Biochemist: The target is ubiquitin-like protein 4A from Xenopus tropicalis: MQLTVKALKGKEANIQVSEGDTVLAVKRLVEEKLKVPVSQQRLLFRGKALADEHCLAHYSIGPGSRLNLMVKEQVAPEGHSGGNTAWKSLSVILRKHFSPTDAERVLEYVQKDYERSLSLLSLDDIERLATRILHPQYSEATDLGFLD

The starting design is a 64-residue minibinder: SFSIDELIKIAKKLYKEIFGDDPDSKMYDFLKEIIKKFKKQGYSPSIIILITYLVIRAIKKIFN

Modelled complex:
């Protein structure tokens, strides 16, 4: 079946896939066509972020479906110019406030959830959450299931 | 972009939404330290908010 993948700048790619293909397989095809690394891709269908491990049938993606491609911010745990990573910085702070065992457990949960959250959320979703928190009078149109 | 004070306000509200109460002074200082460190390192507000939220959720899951 053929899918249309649309990036923010109006670029589109048509890809040939099967309903049993995983989201990760789709991201590999998008990498070839649009030259966006898989690690930076966030694919959405009807505003819902697609998880790498699920097949397209899980999301009811059929022939002629349109997917949106968002490019993630480059916030890798490694590669920070200051020689520190996000996870190293978080670990140091956690160890100031928690036992070594508890600090490690918190860090592990955060790392797992971080990868999952980036696969499920767009940058727009995070900005809408921030706006809701700062300006509650605008929040009713932008409720995110992420908090529930 | 968001100021440090705005990010701290967001963190307090996220904490209250998850735990039902405002953070005590130790938890407040902990959240403040995370925000200041990541802002100083140049992370975007969206990532700072996400990481802060995930930290609060992880603490609730581990200690509840």
């Amino acid at each position: 079946m053929q899918l249309t993948v649309k990036a923010l700048k109006g670029k589109e790619a048509n890809i040939q896939v099967s309903e049993g293909d995983t989201v990760l397989a789709v991201k590999r095809l998008v990498e070839e066509k649009l030259k966006v690394p898989v690690s930076q891709q966030r694919l959405l269908f009807r505003g819902k972020a697609l998880a790498d491990e699920h097949c397209l049938a899980h999301y009811s993606i059929g022939p002629g479906s349109r997917l949106n491609l968002m490019v993630k911010e480059q916030v890798a745990p490694e590669g920070h110019s200051g020689g520190n990573t996000a996870w190293k910085s978080l670990s140091v702070i956690l160890r100031k406030h928690f036992s070594p065992t508890d600090a490690e457990r918190v860090l592990e949960y955060v790392q797992k959830d971080y990868e999952r959250s980036l696969s499920l959320l767009s940058l727009d979703d995070i900005e809408r959450l921030a706006t809701r928190i700062l300006h509650p009078q605008y929040s009713e149109a932008t409720d995110l299931g992420f908090l529930d | 972009s968001f100021s440090i004070d705005e990010l701290i306000k967001i963190a307090k509200k996220l904490y209250k939404e998850i735990f039902g109460d405002d953070p005590d002074s130790k938890m407040y200082d902990f959240l403040k330290e995370i925000i200041k460190k990541f802002k100083k390192q140049g992370y975007s507000p969206s990532i700072i908010i996400l990481i802060t939220y995930l930290v609060i959720r992880a603490i609730k899951k581990i200690f509840n």

Where does it sit?

Structural biologist: On a mostly helical surface, where the target's hydrophobic Leu90, Ile93, Phe98, Val110, Tyr114 and Ile133 lie among charged residues such as Lys96 and Asp113. All structures and outcomes here are computed predictions, untested by experiment.

Biochemist: Is binding lost with the binder mutations K13D, S46K, I47Q and A58V?

Structural biologist: Yes, predicted binding declines sharply. The original residues touch the target's Ile133, Ile126, Val75, Val106 and Tyr109. New polar groups may suit these hydrophobic partners poorly, but no reliable pose emerges to show it. The start remains our reference, the best design so far.

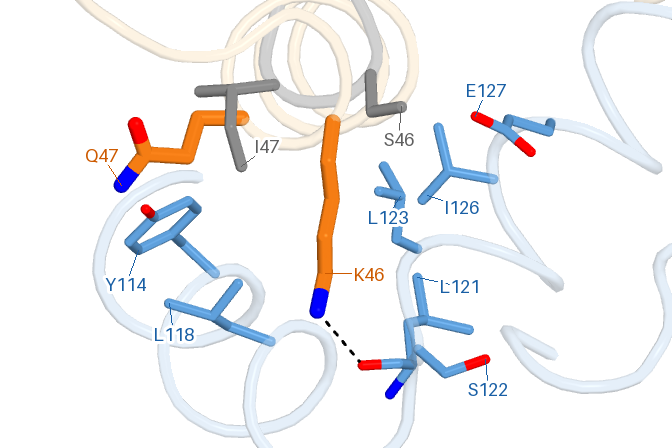
S46K and I47Q near target Tyr114 and Ile126, with old side chains gray, new ones orange and target residues blue. These views use one predicted model apiece and draw its polar contacts as dashes; some don't hold up in repeat predictions, and the text doesn't count them.

Biochemist: Does binding rise after I47M and L54Y?

Structural biologist: No, it falls in the model. Met47 adds contacts, while Tyr54 trades the target's Val110 for a hydrogen bond to its Ser117. The ring may be too bulky there, though neither mutation is isolated.

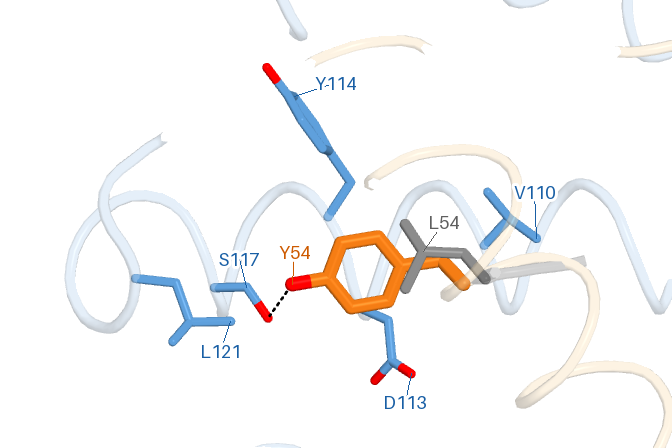
L54Y beside target Val110, Asp113, Tyr114 and Ser117.

Biochemist: Is the K13R, L54A, I59L candidate a stronger binder than the reference?

Structural biologist: Yes, slightly stronger by prediction, and it becomes the reference. Ala54 keeps the target's Val110 and Asp113 but leaves Tyr114, Arg13 loses a backbone hydrogen bond to target Ile133, and Leu59 keeps the same partners. These contacts don't readily explain the gain.

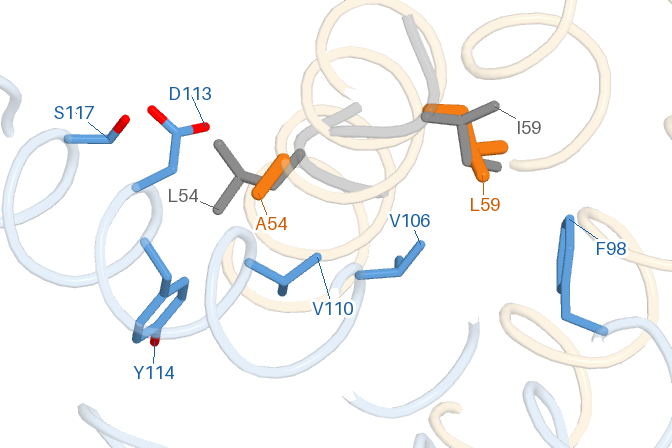
L54A and I59L with target Phe98, Val106, Val110 and Asp113.

Biochemist: Are I10V, F30L, K37L and A54R predicted to strengthen or weaken binding?

Structural biologist: To weaken it. Val10 and Leu37 retain their partners, but Leu30 loses the target's Ile93 and Leu94. Arg54 gains hydrogen bonds while leaving target Val110, again suggesting a poor fit for a large residue.

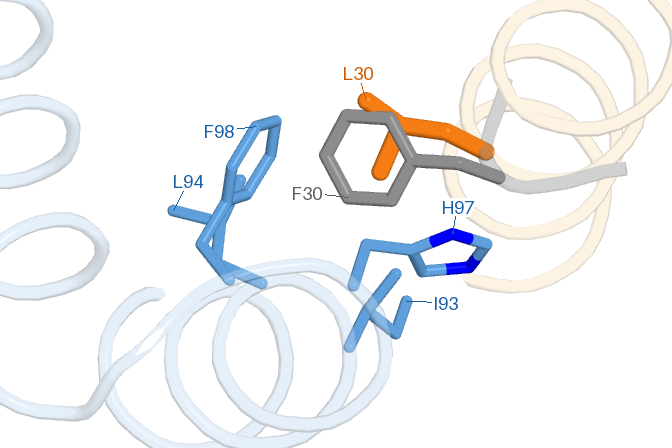
F30L near target Ile93, Leu94, His97 and Phe98.

Biochemist: Can you say whether the binder attaches better after I10E and L14W?

Structural biologist: No, it is expected to attach less well. Both positions lose steady contact with the target's hydrophobic patch around Ile133, and the pose shifts. The charge, the bulky indole or both could be responsible.

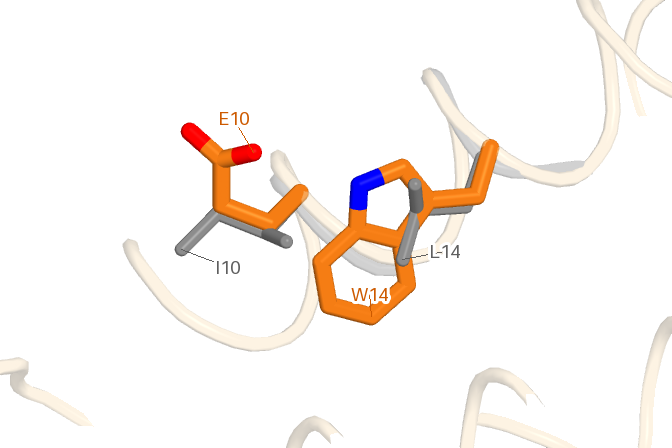
I10E and L14W, with the old binder laid onto the new pose.

Biochemist: Is binding diminished with E33D, Q41L, Y53R and I62V?

Structural biologist: No, predicted binding is enhanced, making this the reference. Arg53 exchanges packing against the target's Phe146 and Leu147 for a hydrogen bond to Ser117. Asp33 preserves the polar links to target Lys96 and His97, Leu41 moves from target Ser89 to Thr85, and Val62 adds target Tyr109. No single mutation can take the credit.

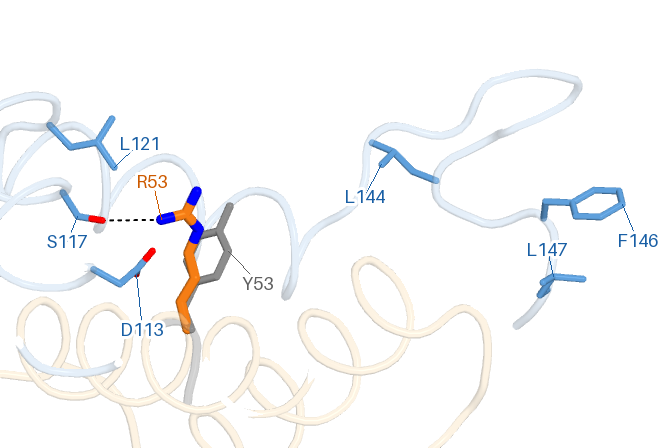
Y53R among target Ser117, Phe146 and Leu147.

Biochemist: Is binding lost with I47Y and I51M?

Structural biologist: Yes, modelled binding declines. Tyr47 swaps the target's Ala76, Pro77 and Leu123 for Met70 and Tyr114, and Met51 adds target Trp87. Elsewhere, the binder's Arg53 loses its hydrogen bond and Phe38 leaves target Leu90, which may outweigh the additions.

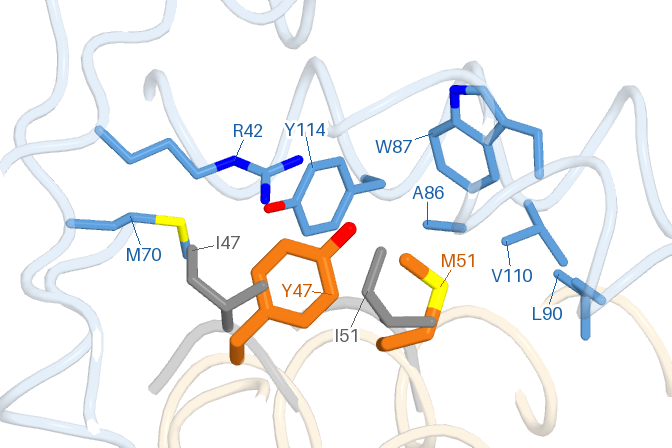
I47Y and I51M with target Met70, Trp87 and Tyr114.

Biochemist: Does binding rise after E6M and K39Y?

Structural biologist: No, the prediction stays about flat, so the reference stands. Met6 touches the target's Leu134 as glutamate does, and binder position 39 has no lasting contact either way.

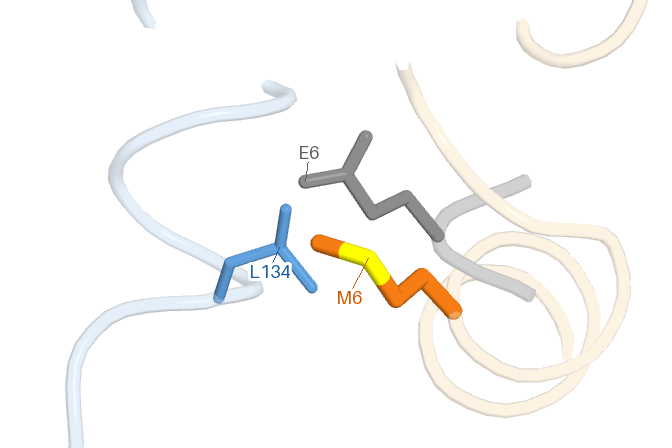
E6M beside target Leu134.

Biochemist: Is the D29N, A54P candidate a stronger binder than the reference?

Structural biologist: No, it is predicted to be weaker. Binder position 29 only grazes the target's His97 in either form. Pro54 loses target Val110 and, lacking a backbone amide hydrogen, probably disturbs the binder's third helix.

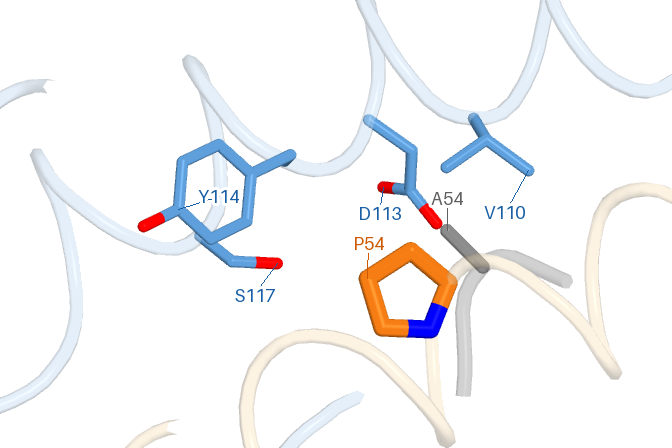
A54P near target Val110, Asp113 and Tyr114.

Biochemist: Are F30M, K37F, R53T and V55M predicted to strengthen or weaken binding?

Structural biologist: To weaken it. Met30 loses the target's Ile93 and Leu94, although Met55 picks up the latter, and Phe37 keeps the same partners. Thr53 gives up the hydrogen bond to target Ser117, and the binder's Asp33 loses its salt bridge. Those polar losses may matter.

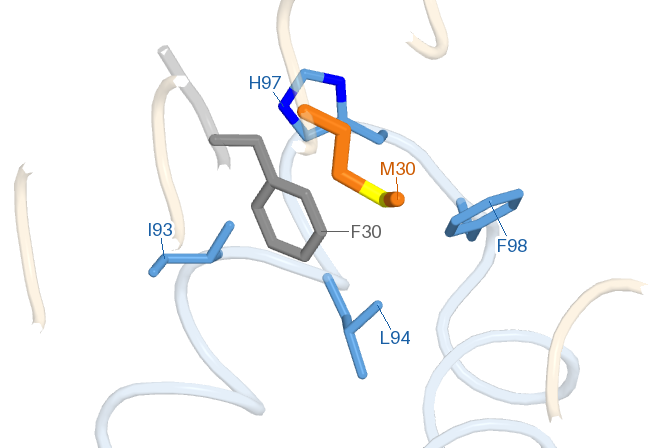
F30M with target Ile93, Leu94, His97 and Phe98.

Biochemist: After I49F and L50K, does the binder attach better than before?

Structural biologist: No, less well in the model. Phe49 reaches further across the target's hydrophobic surface, but Lys50 loses target Leu118 and Ile126. Its new hydrogen bond to the target's Leu121 backbone may not repay placing a charge among nonpolar residues.

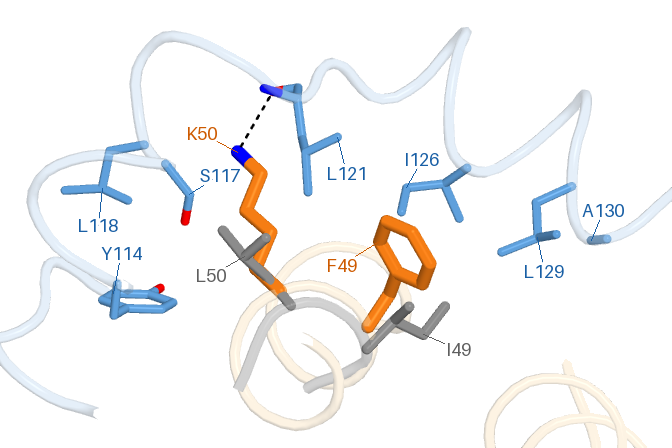
L50K and I49F among target Tyr114, Leu118, Leu121 and Ile126.

Biochemist: Is binding diminished in the L50F, R53L candidate?

Structural biologist: Yes, computed binding is diminished. Phe50 spreads onto the target's Leu121, Ser122 and Leu123 but leaves Leu118, while Leu53 touches target Leu147 and cannot hydrogen-bond to Ser117. Broader packing apparently fails to compensate.

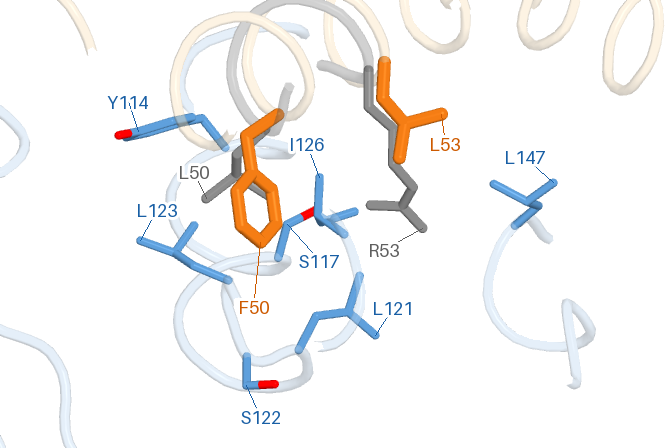
L50F and R53L near target Ser117, Leu121, Leu123 and Leu147.

Biochemist: Is binding lost with I10Y and K39D?

Structural biologist: No, a gain is predicted, and this becomes the reference. Tyr10 keeps the target's Ala130, Ile133 and Leu134, and Asp39 has no steady partner, so their own contacts explain little. New hydrogen bonds from the binder's Arg13 to the backbone of target Ile133 and Leu134 may contribute.

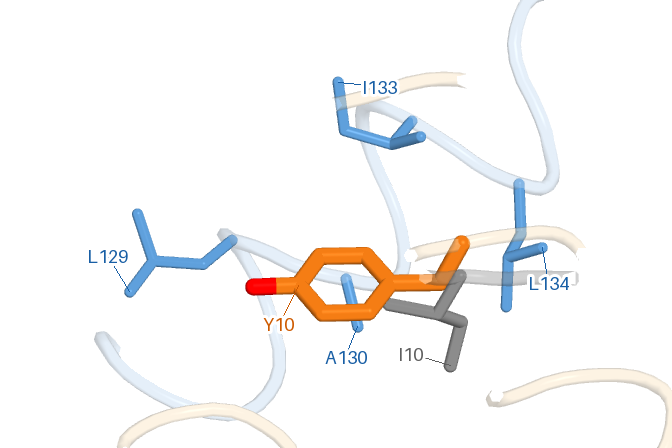
I10Y beside target Ala130, Ile133 and Leu134.

Biochemist: Does binding rise after Y10G and F30V?

Structural biologist: Yes, predicted binding rises, and both mutations are kept. Yet Gly10 only brushes the target's Ile133, and Val30 retains target His97 and Phe98 while losing Ile93 and Leu94. The binder's Leu7 and Leu14 now meet target Leu134 and Ile133, so repacking might help, but the contacts leave the gain largely unexplained.

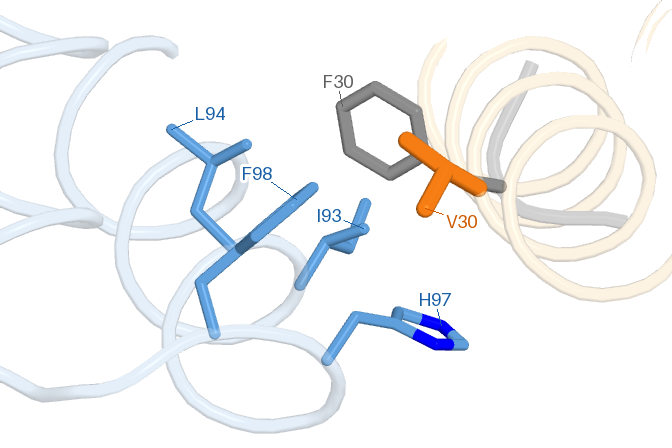
F30V near target Ile93, Leu94, His97 and Phe98.

Biochemist: Which design is best overall?

Structural biologist: That last candidate, carrying I10G, K13R, F30V, E33D, K39D, Q41L, Y53R, L54A, I59L and I62V. It is predicted to bind far better than the start, with a confidently modelled interface.

Its sequence is: SFSIDELIKGAKRLYKEIFGDDPDSKMYDVLKDIIKKFDKLGYSPSIIILITRAVIRALKKVFN

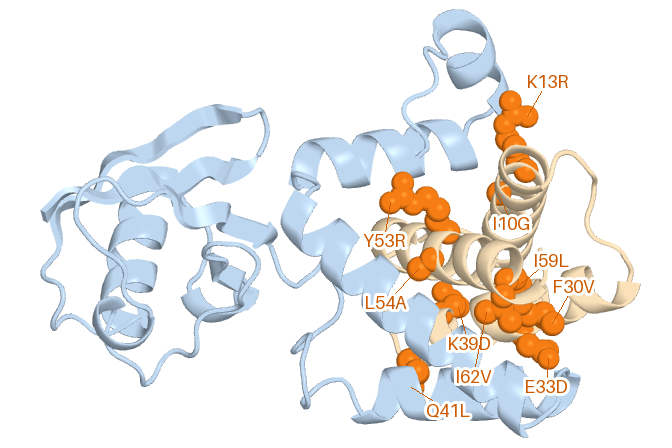
The final complex, with the target pale blue, the binder pale orange and side chains that differ from the start as orange spheres.

Biochemist: What does this target want from a binder?

Structural biologist: The predictions favor a hydrophobic face bordered by polar links. The binder's Ile34, Phe38 and Val55 cover target Leu90, its Leu50 and Ile51 meet target Tyr114, and its Leu59 and Phe63 meet target Phe98 and Val106. Around these, they favor an acid at binder position 33 for target Lys96 and His97, and arginines at 53 and 57 for target Ser117 and Asp113.

Small alanine appears to suit binder position 54, and positions 10 and 30 need not be large. The candidates that fare worse suggest avoiding tyrosine, arginine or proline at 54, lysine or phenylalanine at 50, replacing Ile47 or Arg53, and pairing glutamate at 10 with tryptophan at 14. Because every candidate combines mutations, each of these preferences remains an inference.